The target is an FABP domain-containing protein from Cyclophyllidea, possibly one domain of the full protein.

Target sequence: MEKFLGIWKVESNEDFHKFLNHFGVPSPLARLVASFGSTTEFSRIDENTYEIAISSVKGKTQAAFKLGEEFNEKCSGDTLLKSKITIDNGVMKHFQYGGNDDITTTRTINGELMTVIYNVGDLTCSRIYKRCTK

Starting binder sequence: SLRDQMMDAFDELYDKANAKFGPSELSREEWRELANEILDAGDAVSQVYQAIERLKREPELRELFLKVARIMEGQ

Structure prediction before any mutation:
Amino acid sequence: MEKFLGIWKVESNEDFHKFLNHFGVPSPLARLVASFGSTTEFSRIDENTYEIAISSVKGKTQAAFKLGEEFNEKCSGDTLLKSKITIDNGVMKHFQYGGNDDITTTRTINGELMTVIYNVGDLTCSRIYKRCTK
Amino acid sequence: SLRDQMMDAFDELYDKANAKFGPSELSREEWRELANEILDAGDAVSQVYQAIERLKREPELRELFLKVARIMEGQ
């Protein structure tokens, strides 16, 4: 978890507009929305509890979690999903269940860059985040 | 013109979103191309209202799409 702590800002996307298309956003609106930045922050609340905070054009969300334990996560539209975050061999997997489709997000770090891969159904898309000091 | 007023709203949206969420991957020219594509679409009104619904937690951005919608409906 220690490698993931901090603030991360999106630097580039690959096919992220297709993720938005999957959830009903028509092109070209999806391409326009996908071009906006996003910030992900991981912070430590206590010894075994962390927080994920995401800021984007859809608003700001935040949730407290413990690794390997299910937690409720608010997503777009105020719907609560069941989520779980695990880390194995430096690879973070973020599972989200209970919506129309299950989403798996994989996060890996290489230096100051975090690669984020989204999987839903047969769709795969990615974003690259850069560590931010503010 | 009314078209120019709508494009000004899209320009302001670009600036506000970049300030809040960090720089867009798109240049201003590319952004304007997408905005024109939205306004020229046969479902332009539907796309604008979909944006309004998805931005209910971002009132400053939502208001800019509301300005576009008001201009479109004044036609």

All structures and binding effects here are computed predictions, and experiments could show something different.

What happens in the first round, when the starting binder takes R54E/L61N in helices 3 and 4?

Prediction: The pair is expected to hurt, so the starting design remains the baseline. Binder R54 rests against target V25, and L61 grazes target V57. The variant cannot be placed reliably on the target, and the effects of reversing a charge and replacing a hydrophobic side chain cannot be separated.

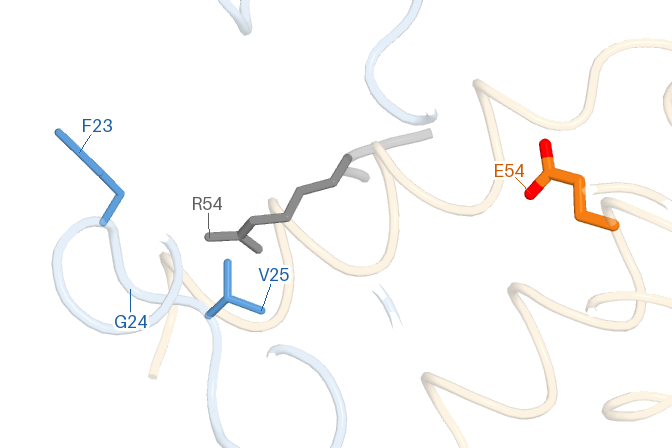
R54E laid onto the baseline pose near target F23, G24 and V25, with the old side chain gray, the new one orange and target residues blue. These views use one predicted model apiece and draw its polar contacts as dashes; the text goes by what most predictions agree on, which may be fewer bonds.

How does E58L, in the binder loop after helix 3, affect binding?

Prediction: This substitution is expected to hurt and is dropped. E58 lies against target V57 and G59. Leucine might seem a natural partner for valine, but the variant's position is uncertain, and the contacts do not explain the loss.

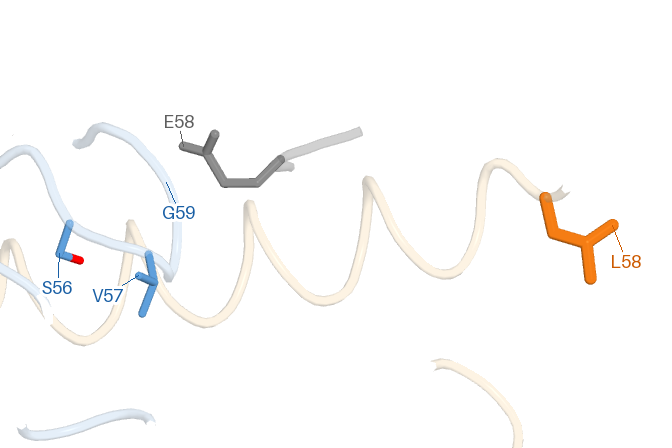
E58L laid onto the baseline pose near target S56, V57 and G59.

What does S24N do in the binder's first loop?

Prediction: It is expected to hurt, and serine stays. S24 hydrogen-bonds to both the backbone and side chain of target S35. Asparagine is also polar, but its longer reach may not suit that close geometry. No dependable binding mode emerges.

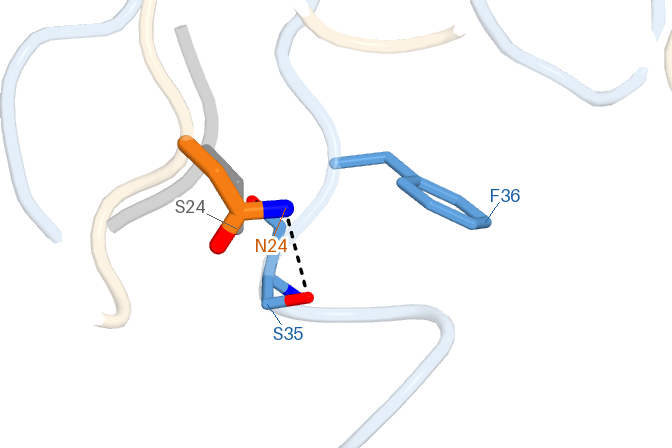
S24N beside target S35 and F36.

What follows from F21M in binder helix 1?

Prediction: The change is expected to hurt, leaving the baseline as it is. F21 covers target G37, S56 and V57. A flat ring may suit this surface better than flexible methionine, although the variant's placement is too uncertain to show it.

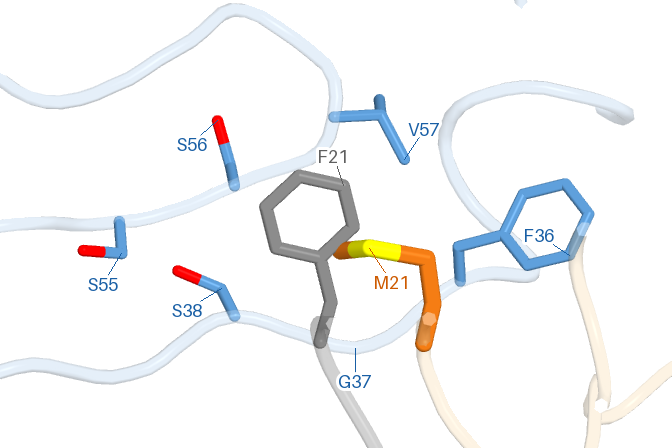
F21M near target F36, G37, S38 and S55 to V57.

How does the binder fare with A17S, also in helix 1?

Prediction: Serine is expected to hurt and is not kept. A17 sits against target F36. The added hydroxyl may lack a good partner beside that ring, but without a trustworthy pose this remains a guess.

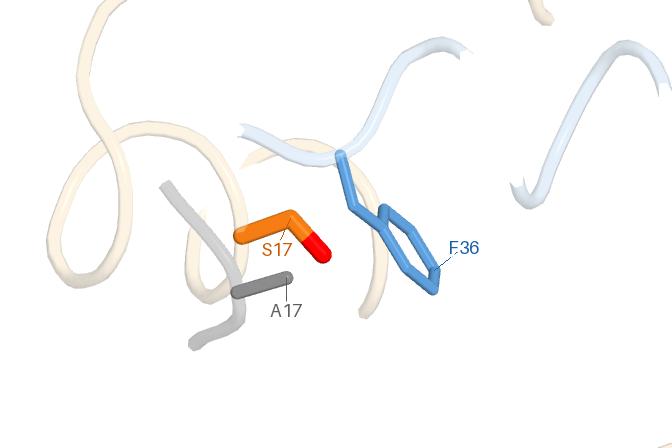
A17S beside target F36.

What is the effect of W31F in binder helix 2?

Prediction: It is expected to help greatly, and the variant becomes the baseline. Phenylalanine keeps tryptophan's contacts with target L32 and F36, while binder I38 now also reaches L32. The smaller ring probably lets the helix settle more snugly against this hydrophobic patch.

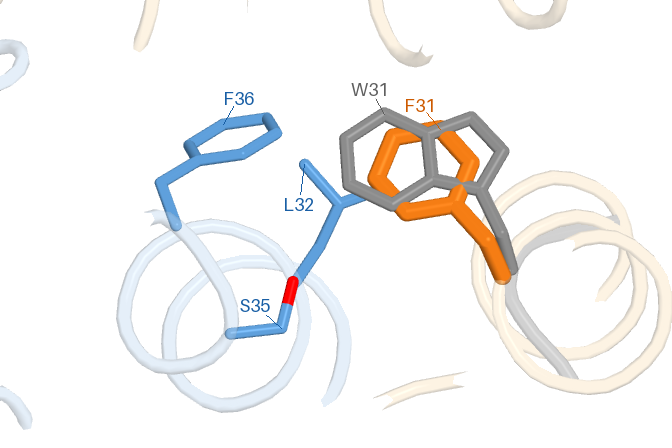
W31F among target L32, S35 and F36.

What comes of F65A in binder helix 4?

Prediction: This is expected to hurt badly, so F65 stays. Its ring meets target L29, and the alanine variant has no reliable pose. Removing so much side chain may leave a cavity at the interface or loosen the binder's own core.

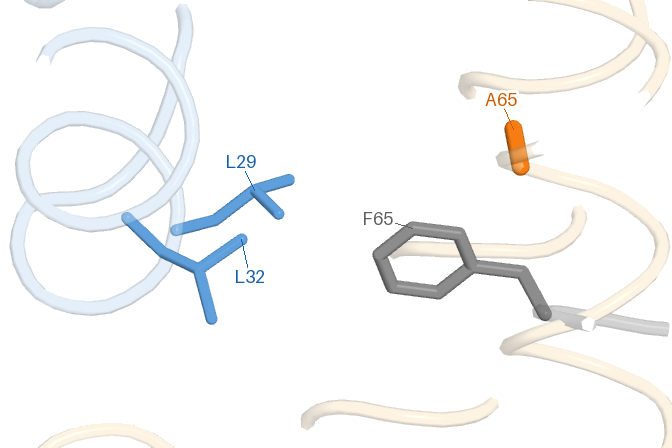
F65A laid onto the baseline pose near target L29 and L32.

How does binding respond to D43A/L55K, in the binder's middle loop and helix 3?

Prediction: Together they are expected to hurt a great deal, and neither is kept. D43 only brushes target P26, whereas L55 presses against target V57. A charge at that hydrophobic contact is a plausible cause, but the variant's placement is unresolved and neither substitution is tested alone.

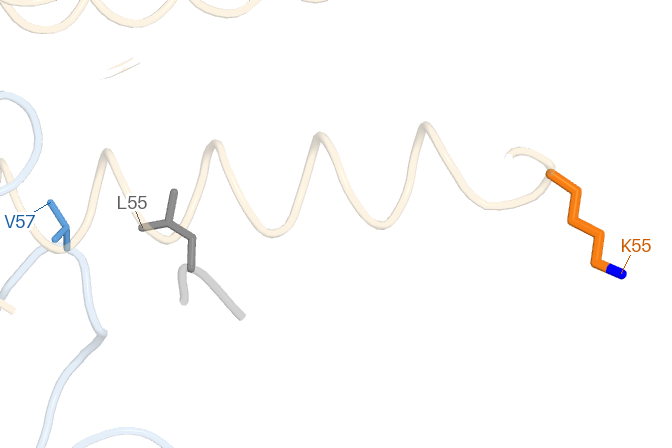
L55K laid onto the baseline pose beside target V57.

What happens with S24Q in the binder's first loop?

Prediction: Glutamine is expected to hurt severely and is discarded. Serine's hydrogen bonds to target S35 give way to an uncertain binding mode. Both amides have now fared poorly here, suggesting that the site needs a short side chain as well as a polar one.

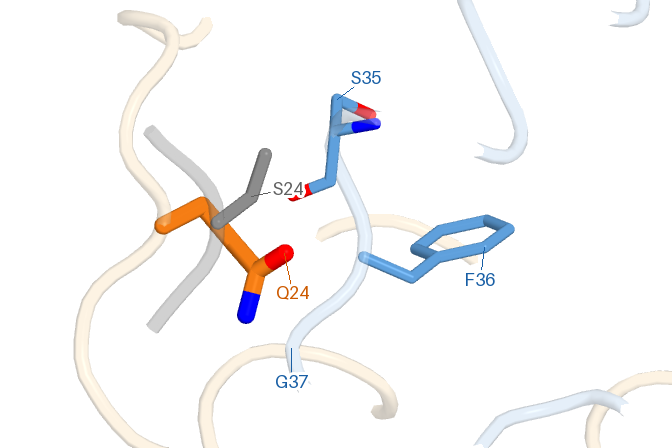
S24Q near target S35, F36 and G37.

What does I38W do in binder helix 2?

Prediction: The substitution is expected to hurt heavily, and the baseline stands. I38 nestles among target P28, L29 and L32. Tryptophan is probably too bulky for that space, and the variant finds no convincing position on the target.

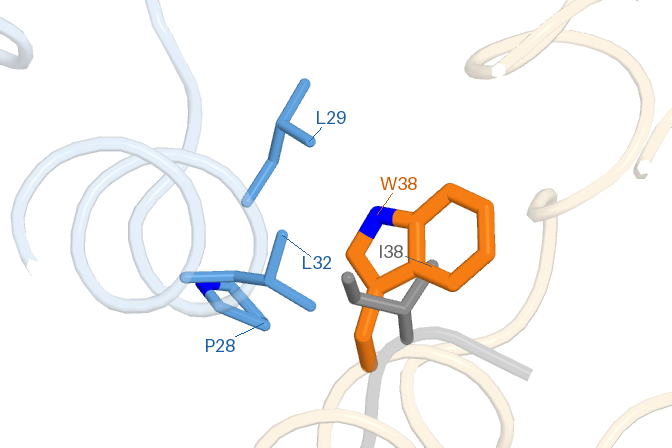
I38W laid onto the baseline pose near target P28, L29 and L32.

How does A35L, in the same binder helix, turn out?

Prediction: It is expected to hurt substantially, so alanine remains. A35 makes only glancing contact with target L32, and the leucine variant cannot be positioned with confidence. A light contact need not mean spare room: leucine may crowd the target or neighboring binder residues.

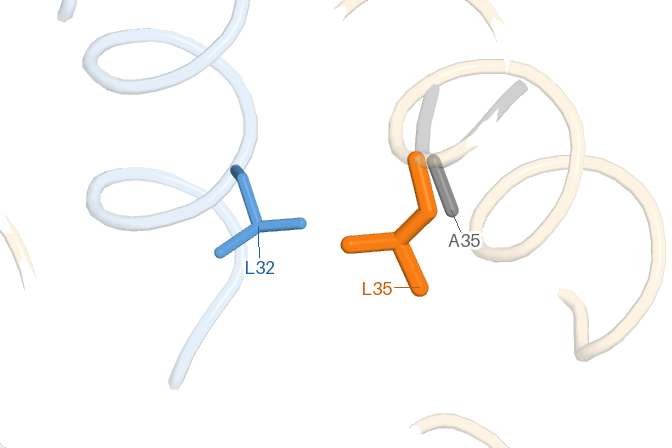
A35L beside target L32.

What is the result of L34I/L55F in binder helices 2 and 3?

Prediction: The pair is expected to help, and both substitutions enter the baseline. I34 retains leucine's contacts with target R31 and L32 and adds P28. F55 keeps target V57 and extends to F36, while binder R57 gains contact with target K58. Fuller hydrophobic coverage is a likely reason, though neither substitution can be credited alone.

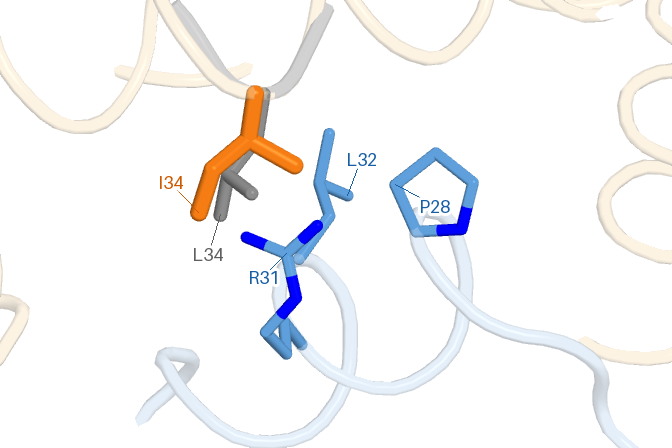
L34I among target P28, R31 and L32.

What happens when the binder takes F21A/E58L?

Prediction: This combination is expected to hurt sharply and is dropped. A21 still touches target G37, S56 and V57, but offers far less surface than a ring. L58 keeps target V57 and adds K58, binder L61 reaches V57, and binder R57 loses K58. Since E58L is unfavorable alone in the starting design, the loss cannot be assigned to F21A only.

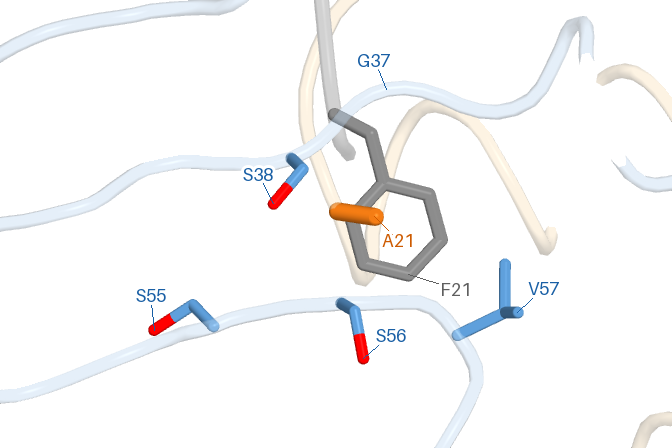
F21A near target G37, S38 and S55 to V57.

How does F21H compare with the baseline in binder helix 1?

Prediction: It is expected to make little difference, and F21 is retained. Histidine covers the same target residues, G37, S56 and V57. Elsewhere, binder L61 gains target V57 and binder R57 loses target K58. A flat ring of roughly this size seems to serve even when it is more polar.

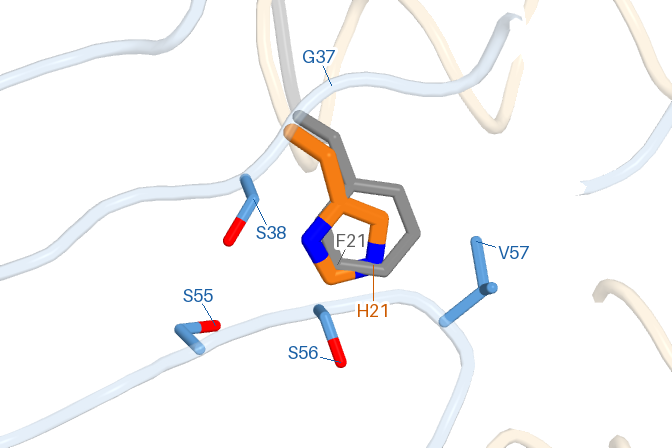
F21H near target G37, S38 and S55 to V57.

What do F21W/I34T do in binder helices 1 and 2?

Prediction: They are expected to hurt, and the baseline is unchanged. W21 adds target F36 to phenylalanine's contacts, and binder S24 gains a hydrogen bond to target S35. T34 keeps target P28 and L32 but loses R31. The smaller, more polar threonine may cover that patch poorly, or tryptophan may be oversized; this round cannot tell which.

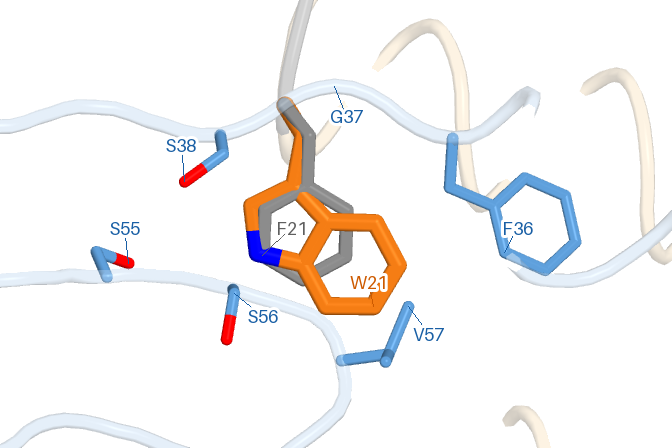
F21W near target F36, G37, S38 and S55 to V57.

What is the effect of K56R in the binder loop after helix 3?

Prediction: Binding is expected to stay about the same, so lysine remains. In this baseline K56 has no consistent target contact, and arginine merely skims target S76 and G77. Exchanging one positive side chain for another at the fringe appears to matter little.

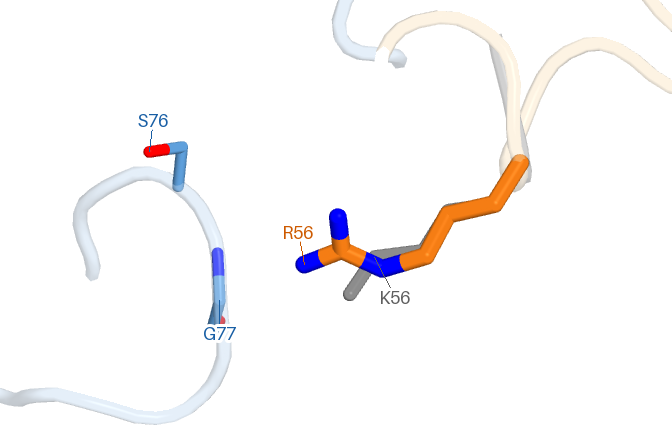
K56R near target S76 and G77.

How do A17D/L26M, in the binder's first helix and loop, affect the design?

Prediction: No clear change is expected, and the pair is not carried forward. D17 stays against target F36 and adds a hydrogen bond to the G37 backbone, while M26 keeps leucine's contact with target S35. Binder F21 shifts from target V57 toward S38 and S55, and binder L61 reaches V57. Meanwhile, binder L13 loses target F36 and binder E25 loses a hydrogen bond to target N13. These gains and losses may cancel.

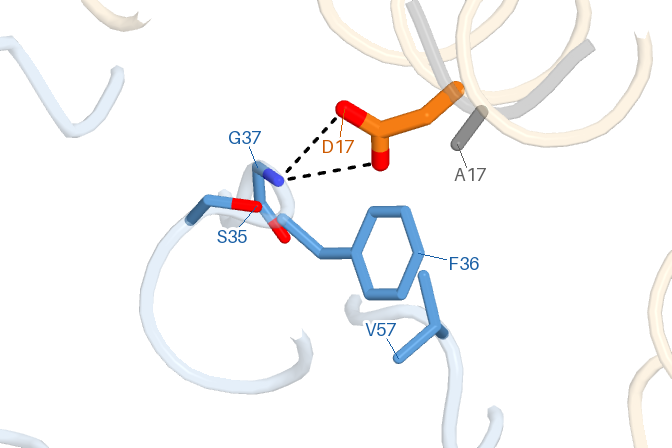
A17D near target S35, F36, G37 and V57.

What does R54E do on its own in binder helix 3?

Prediction: It is expected to help, and it joins the baseline. Here R54 lies against target K58, bringing positive charges together. E54 instead forms a salt bridge with K58 and touches target V25, so turning repulsion into attraction probably explains the gain. Binder Q50 moves from target P26 to L29, and Q47 loses side contacts with target P28 and L29. Binder E25 gains target S12, and L61 gains target V57. The first round's loss involved L61N and a different baseline, so it does not contradict this result.

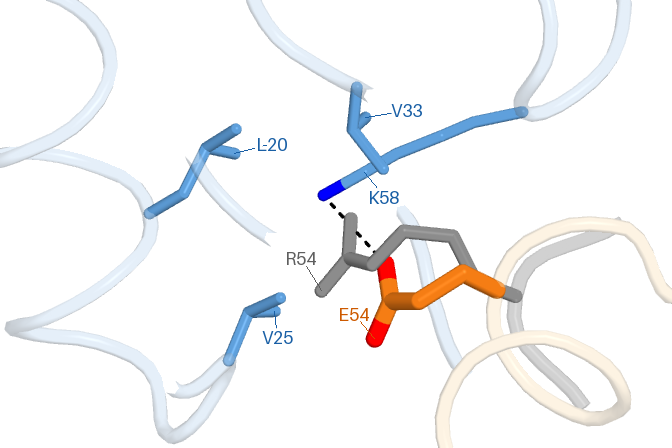
R54E among target L20, V25, V33 and K58.

What follows from F21D/L26D in the binder's first helix and loop?

Prediction: The pair is expected to hurt and is set aside. D21 keeps target G37 and S56 but trades the ring's packing against V57 for a hydrogen bond to its backbone. D26 still touches target S35. Binder K20 gains target V57, and binder E58 gains target K58 and G59. These additions may not repay the lost hydrophobic surface and the cost of shielding charges from water, though neither aspartate is isolated.

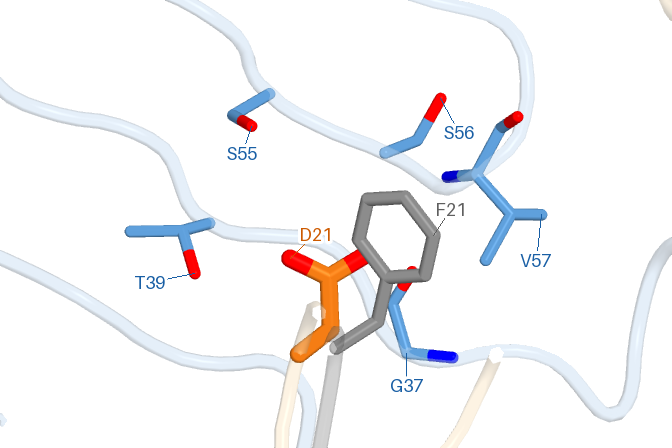
F21D near target G37, T39 and S55 to V57.

The best design overall carries W31F/L34I/R54E/L55F. It is predicted to bind far better than the starting design, with a confidently modelled interface.

Final binder sequence: SLRDQMMDAFDELYDKANAKFGPSELSREEFREIANEILDAGDAVSQVYQAIEEFKREPELRELFLKVARIMEGQ

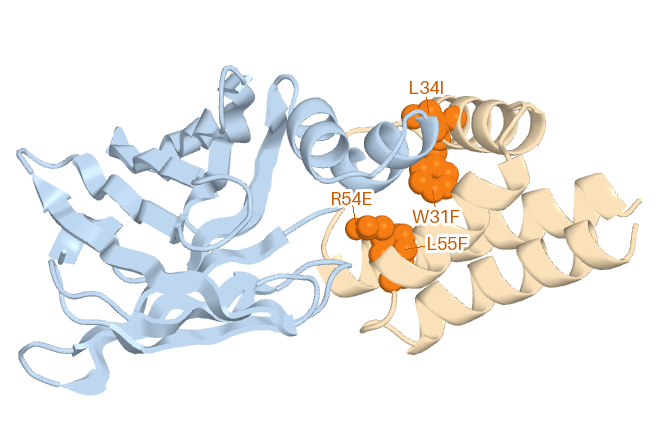
The whole final complex, with the target pale blue, the binder pale orange and side chains that differ from the start as orange spheres.

The predictions favor closely fitted hydrophobic side chains over the target's P28, L29, L32, V33 and F36. Binder F31, I34, I38 and F55 supply much of that cover, supported by F10, L13, A17 and A51. Size matters in both directions: phenylalanine is preferred to tryptophan at 31, enlarging A35 or I38 is unfavorable, and so is trimming F65 to alanine.

Around target G37, S56 and V57, the predictions favor a medium-sized flat ring at binder 21, either phenylalanine or histidine. The better designs also keep hydrophobic residues at binder 55 and 61, beside target V57, and glutamate at 58.

At the polar edges, they favor a short serine at binder 24 for hydrogen bonding to target S35, with binder E25 holding target N13 and the S35 backbone. Charges are best matched to their neighbors, as with binder E54 opposite target K58, binder E37 opposite target R31, and binder R57 opposite target D78. The features to avoid are longer amides at binder 24, a positive charge facing target K58 from binder 54, and, more tentatively, charged replacements at binder 21 and 55.